# Fitting a nanobody to a divalent cation tolerance protein

A histidine stands in the middle of a helical patch on this target, a divalent cation tolerance protein from Alphaproteobacteria. Its ring can donate and accept hydrogen bonds and offers a flat face for packing. The binder is a 112-residue nanobody, numbered sequentially rather than by an antibody scheme.

Target sequence: MTHAFADGELVTVYVTAESEDVATHIATSLVRDGLIACANVNTGTRSVYKWDGLLQLDNEVTVFMKTSRAKMPAVIERIEKMHSYETPCITVSPIIGGSQPYLEWVAKSVEGDPVPLDDGSDPMSELD

Starting nanobody: EVQLVESGGGLVQAGGSLRLSCVASGITVSDYELAWYRQPPGNERDWVATIIGSLTLYADSVKGRFTVSRDNAKNTLYLQMNSLEPEDTATYYCWDTTNDIWGQGTLVTVSS

Predicted starting complex, target first:
Amino acid sequence: MTHAFADGELVTVYVTAESEDVATHIATSLVRDGLIACANVNTGTRSVYKWDGLLQLDNEVTVFMKTSRAKMPAVIERIEKMHSYETPCITVSPIIGGSQPYLEWVAKSVEGDPVPLDDGSDPMSELD
Amino acid sequence: EVQLVESGGGLVQAGGSLRLSCVASGITVSDYELAWYRQPPGNERDWVATIIGSLTLYADSVKGRFTVSRDNAKNTLYLQMNSLEPEDTATYYCWDTTNDIWGQGTLVTVSS
């Protein structure tokens, strides 16, 4: 409770995708590379918008990601490379508060160099 | 000096099958996310399939027809393509998303 982050020092990134598998493809890349702490992939989203003058009704997947403001540019760049949409929905909102242990975990999860790291997903490699 | 080399493309009739290979060097395929993308003639590159650990993910247009797999001993990623359709005609690439490295691609042409 006494170790508050500045408003917007941590951020939520909101992304929509055409399918759960596209969303998972993007999310796993970002988590593995230490660009985001976590992602929540939610199916069953009805999207309503205008495109080319016509009302559109689509089913999409939404993704909420947590990361730091410092990582935000790299996250956006990676999503744009991985997403097939010409203009993907990517918006960033400041986190102005939350559970202190959780916010500390988010910050720690994305600390350091965004250079790719071997994550050692084999259970035996976790014994190092 | 990461390199990815695709092979196995060719001409095939609709309904046919092909297996593509992506041989990696400079990385270990079990330790990295590798993905298949394709670029149809005159169109933009589209995601096809990804393998991460035991998880396999597919674009809706190929689900049920394509299978991604890997052989860690050969450091090779595979794409088994069954029930091919003319719309599957494209140059197929493997991509190391972490290092942002693409292969040179292998052309698949599906005739009707």

Nothing here is measured in a lab: both the structures and the verdict on each change are computed.

In the starting model, that histidine, the target's His25, is surrounded by the binder's Glu33, Tyr37, Trp47, Thr50 and Leu57. Each trial makes one change to the current lead, the best design so far, and is compared with it.

## 1. Thr98 to Ser

The binder's Thr98, in CDR3, hydrogen-bonds to the target's Asp33 and rests against it. Serine comes out ahead in the prediction and is carried forward. The bond survives without the packing, and the binder's Glu33 gains a hydrogen bond to the target's Thr28. The hydroxyl seems to be the useful part, and dropping the methyl may ease the fit.

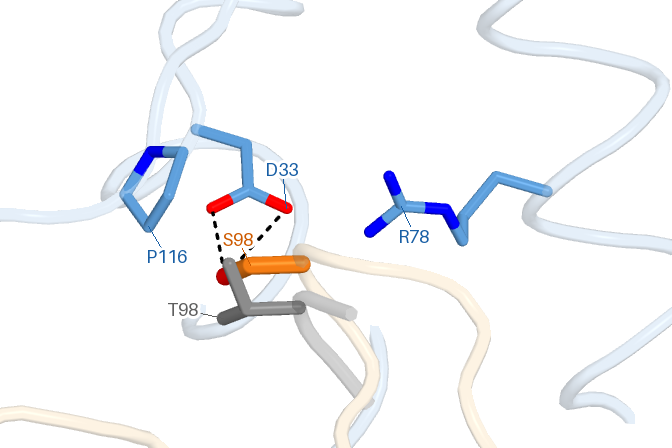
Thr98 to Ser near the target's Asp33, Arg78 and Pro116, with the old side chain gray, the new one orange and target residues blue. Throughout, dashed lines are the polar contacts of just the one model drawn; the text goes by what most predictions agree on, which may be fewer bonds.

## 2. Ile52 to Ser

In CDR2, the binder's Ile52 lies against the target's Thr28. The serine variant falls behind in the prediction. Ser52 only grazes the target's Arg32, and the binder moves, losing contacts from its Tyr32 to the target's Pro116 and from its Glu33 to the target's His25. A small polar group probably cannot replace the hydrophobic packing.

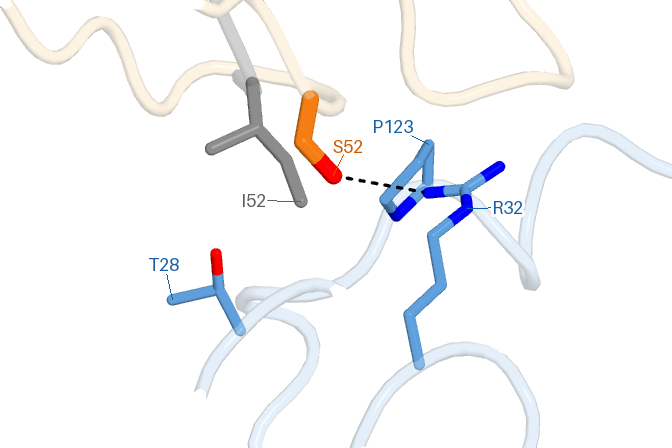
Ile52 to Ser, with the target's Thr28, Arg32 and Pro123.

## 3. Ala35 to Gly

The binder's Ala35, in CDR1, just brushes the target's His25. With glycine, the design comes out behind. The residue has no lasting contact, the binder shifts, and its Tyr37 loses a hydrogen bond to the backbone of the target's Met82. Glycine may leave a cavity or loosen the strand.

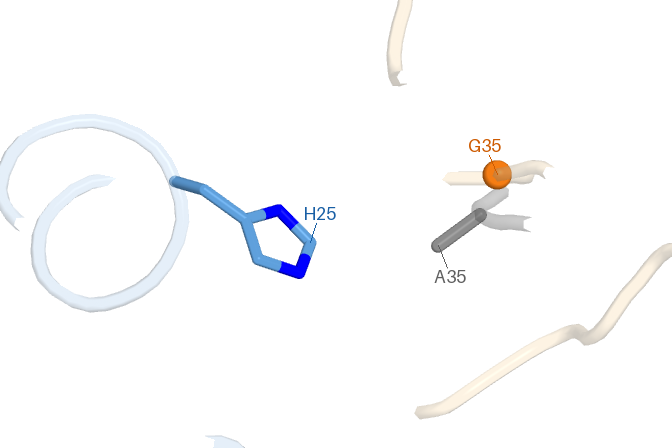
Ala35 to Gly, with the target's His25.

## 4. Ser98 to Tyr

The current lead's Ser98 hydrogen-bonds to the target's Asp33. The prediction puts tyrosine far behind. It leans on the aspartate without bonding to it, and the binder's Tyr32 loses the target's Pro116. Tyrosine has a hydroxyl too, but the ring likely carries it too far out.

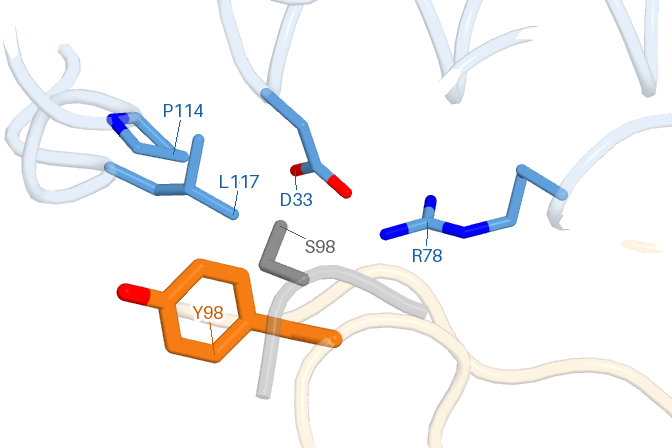
Ser98 to Tyr, with the target's Asp33, Arg78, Pro114 and Leu117.

## 5. Tyr32 to Met

The binder's Tyr32, in CDR1, sits against Pro116 in a target loop. Methionine comes out behind. It makes only glancing contact with the target's Arg32, and as the binder moves, its Glu33 trades hydrogen bonds to the target's His25 and Thr28 for one to Ser29. Aromatic rings stack well on proline, which a flexible chain may struggle to imitate.

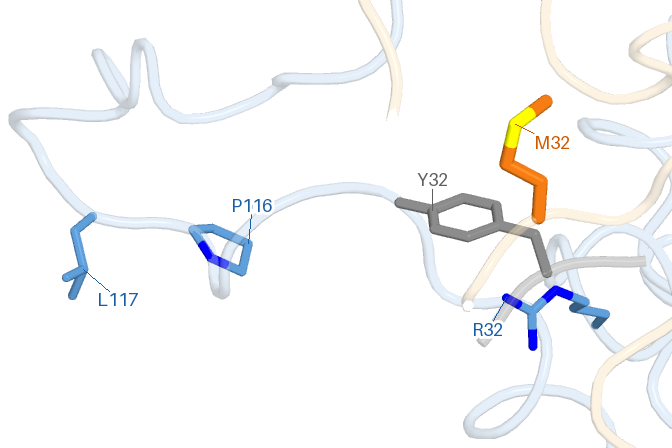
Tyr32 to Met, with the target's Arg32, Pro116 and Leu117.

## 6. Tyr32 to Arg

The same binder tyrosine, resting on the target's Pro116, now becomes arginine. This design also trails the current lead in the prediction. The proline contact is gone, and the new positive charge lies near the target's own Arg32. Repulsion may add to the cost of losing the ring.

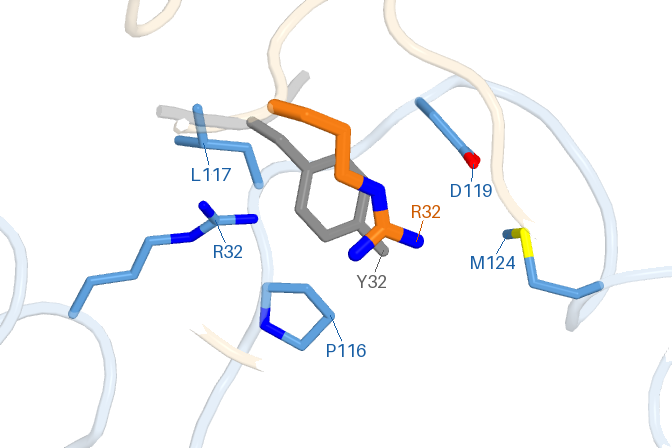
Tyr32 to Arg, with target residues including Arg32, Pro116 and Asp119.

## 7. Thr50 to Gln

The binder's Thr50, in CDR2, both hydrogen-bonds to the target's His25 and nestles against it. Glutamine lands far behind. The model cannot place this variant reliably, so its contacts are unknown. A longer side chain may simply not fit the crowded space around the histidine.

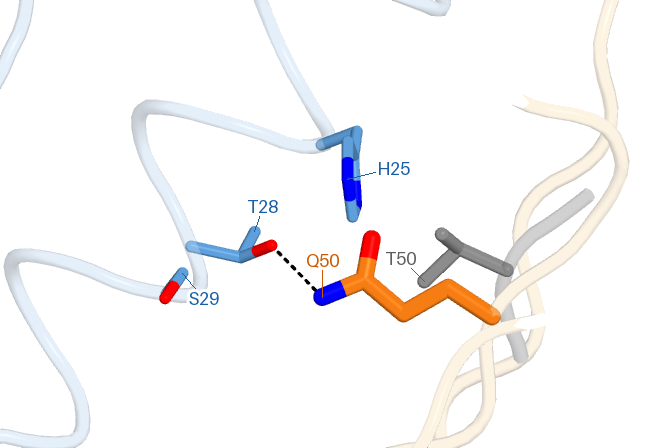
Thr50 to Gln, with the target's His25, Thr28 and Ser29.

## 8. Ser98 to Lys

Lysine replaces the binder's Ser98, the hydrogen-bond partner of the target's Asp33. The design comes out far behind. Despite their opposite charges, lysine and aspartate touch without forming a salt bridge. The binder shifts, losing contacts with the target's Pro116 and Thr28, which suggests that the side chain is too long.

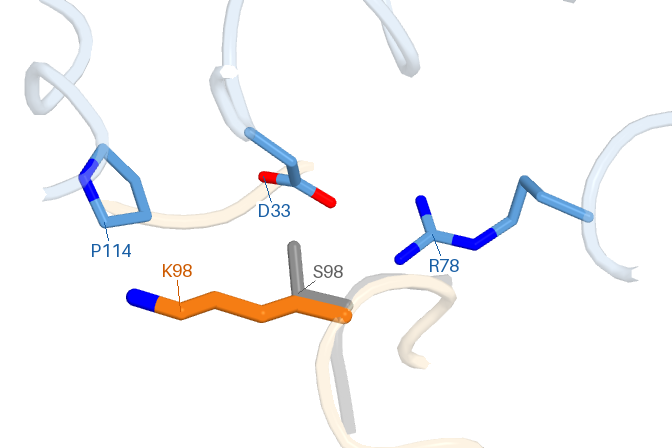
Ser98 to Lys, with the old binder overlaid on the new pose and the target's Asp33, Arg78 and Pro114.

## 9. Leu57 to Phe

In CDR2, the binder's Leu57 covers the target's Asp21, Thr24 and His25. Phenylalanine leaves the design far behind in the prediction. The ring keeps Thr24 and His25 but swaps Asp21 for Thr28, and the binder's Glu33 loses its bonds to His25 and Thr28. The extra bulk probably levers the binder out of position.

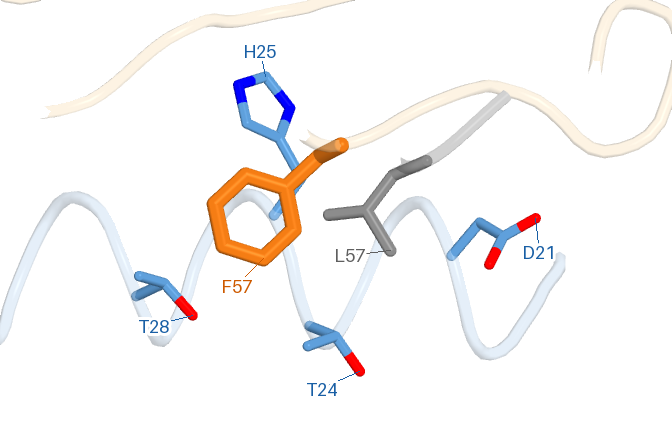
Leu57 to Phe, with the target's Asp21, Thr24, His25 and Thr28.

## 10. Ser98 to Asp

The binder's Ser98, bonded to the target's Asp33, becomes an aspartate itself. The prediction places it behind the current lead. The hydrogen bond is lost, and the binder settles differently, with both its Asp98 and its Glu33 near the target's Asp33. Clustered negative charges are the likely problem.

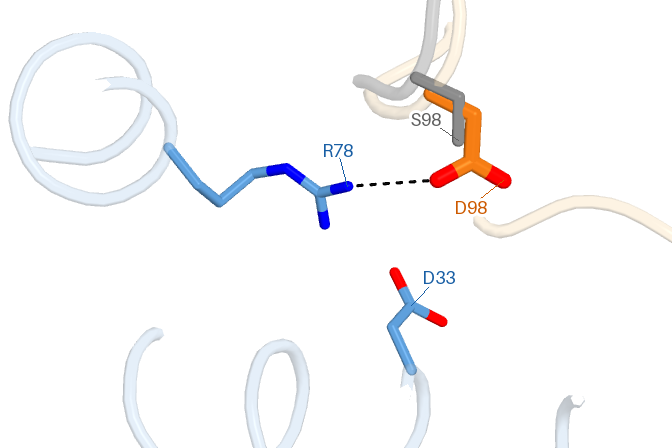
Ser98 to Asp, with the old binder overlaid on the new pose and the target's Asp33 and Arg78.

## 11. Thr56 to Val

The binder's Thr56, in CDR2, has only a faint contact with the target's Asp21. Valine comes out far behind, with no dependable model of the complex. The contacts do not explain this. The two side chains are nearly the same shape, so the hydroxyl may support the loop itself.

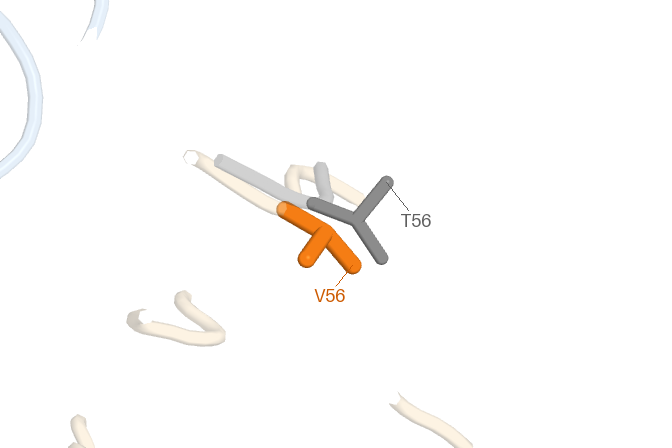
Thr56 to Val, laid onto the earlier design's pose, with no target residue near enough to draw.

## 12. Asp100 to Glu

In CDR3, the binder's Asp100 forms a salt bridge with the target's Lys81. Glutamate falls far behind in the prediction. It holds no stable contact, and the displaced binder loses interactions with the target's His25, Thr28 and Pro116. The charge is unchanged, so the bridge appears to depend on side-chain length.

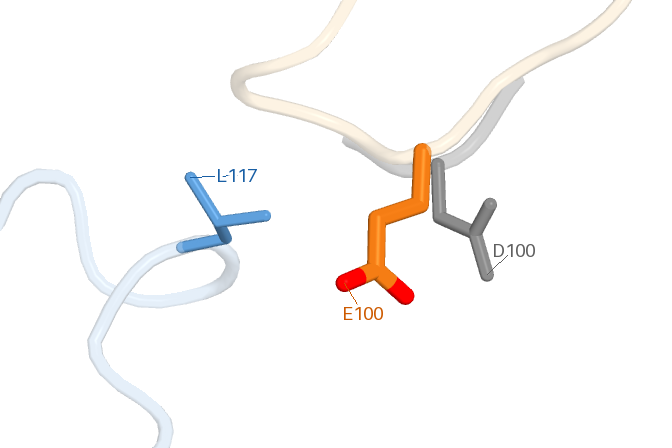
Asp100 to Glu, with the old binder overlaid on the new pose and the target's Leu117.

## 13. Ile52 to Val

The binder's Ile52, against the target's Thr28, is shortened by one carbon. Valine comes out ahead and joins Ser98 in the current lead. It keeps Thr28 and also meets the target's Arg32. Unlike serine, it remains branched and hydrophobic, and its compact shape may seat better on the helix.

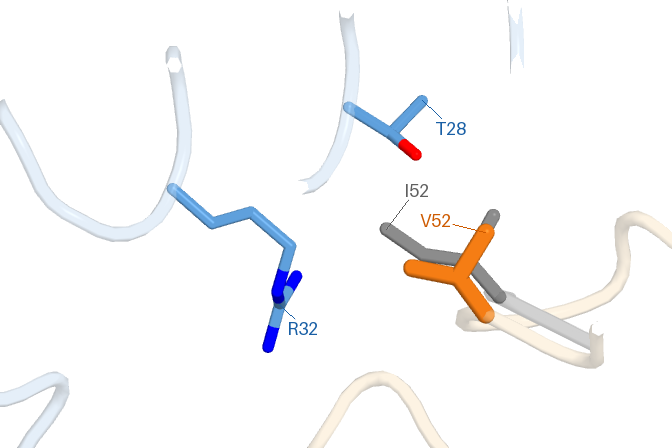
Ile52 to Val, with the target's Thr28 and Arg32.

## 14. Asp100 to Trp

In the current lead, the binder's Asp100 lies against the target's Lys81 as well as pairing with its charge. Tryptophan is far behind in the prediction, and the binder's placement is too uncertain to interpret. Together with the glutamate result, this suggests a need for a short acidic side chain.

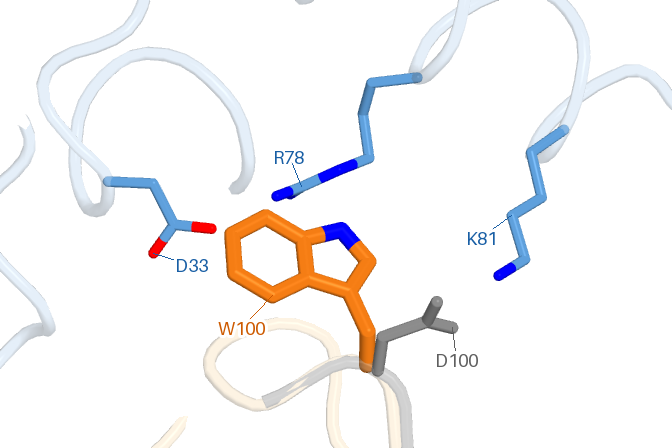
Asp100 to Trp, laid onto the earlier design's pose, with the target's Asp33, Arg78 and Lys81.

## 15. Glu33 to Gln

The binder's Glu33, in CDR1, hydrogen-bonds to the target's His25, Thr28 and the backbone of Ser29, while lying against Thr28 and Ser29. The prediction puts glutamine ahead, and the change is kept. Gln33 retains these contacts and adds a hydrogen bond to the backbone of His25. Its amide can donate to a carbonyl, as a charged carboxylate cannot, which plausibly explains the gain.

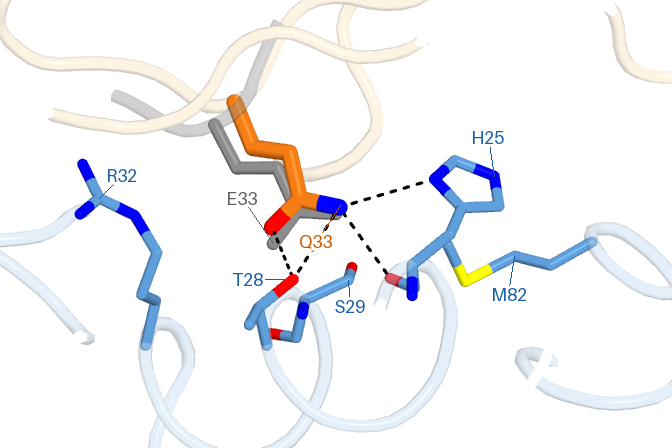
Glu33 to Gln, with target residues including His25, Thr28 and Ser29.

## 16. Ser98 to Leu

The binder's Ser98 still hydrogen-bonds to the target's Asp33. With leucine there, the design comes out behind. Leu98 touches the target's Asp33 and Pro114 but cannot make the bond, and the binder's Thr97 and Asp100 lose their packing against the target's Met82 and Lys81, respectively. New hydrophobic contact apparently does not repay these losses.

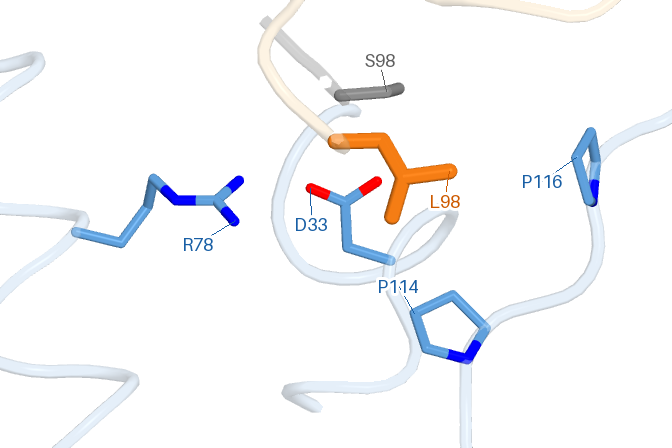
Ser98 to Leu, with the target's Asp33, Arg78, Pro114 and Pro116.

## 17. Trp95 to Tyr

The binder's Trp95, in CDR3, rests on the target's Lys81 and Met82. Tyrosine comes out about level in the prediction, and the current lead keeps tryptophan. The smaller ring only skims Lys81, so the full tryptophan contact seems dispensable.

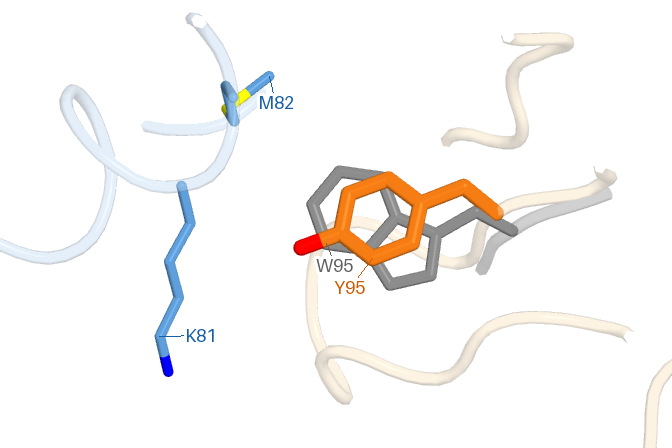
Trp95 to Tyr, with the target's Lys81 and Met82.

## The final design

The best design combines Thr98 to Ser, Ile52 to Val and Glu33 to Gln. It comes out far ahead of the start in the prediction, with a confidently modelled interface.

Final nanobody: EVQLVESGGGLVQAGGSLRLSCVASGITVSDYQLAWYRQPPGNERDWVATIVGSLTLYADSVKGRFTVSRDNAKNTLYLQMNSLEPEDTATYYCWDTSNDIWGQGTLVTVSS

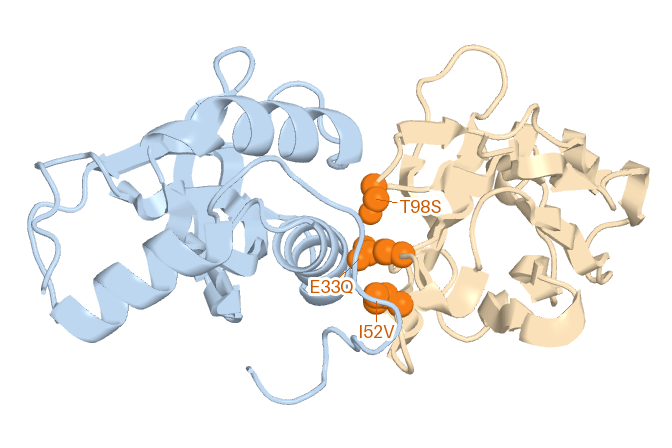
The final complex, with the target pale blue, the binder pale orange and the side chains that differ from the start as orange spheres.

## What this target wants

The predictions favor a close fit along the target helix that carries His25. On the binder, that means a neutral amide at position 33, a short threonine at 50, a compact hydrophobic valine at 52, leucine at 57 and alanine rather than glycine at 35. The binder's Tyr37 and Trp47 also meet this helix, and its Lys63 pairs with the target's Asp21, but these go untested.

Around that core, the predictions favor binder Tyr32 against the target's Pro116, a small hydroxyl at binder position 98 for the target's Asp33, and aspartate at 100 for the target's Lys81. Binder position 95 accepts tryptophan or tyrosine, while Thr56 is best kept despite its slight contact.

They disfavor larger side chains at binder positions 50, 57, 98 and 100, even when the charge looks suitable, as well as serine at 52 and charges that match the target's nearby Arg32 or Asp33. Every predicted gain here comes from a conservative change that preserves a key contact and refines its size or hydrogen bonding.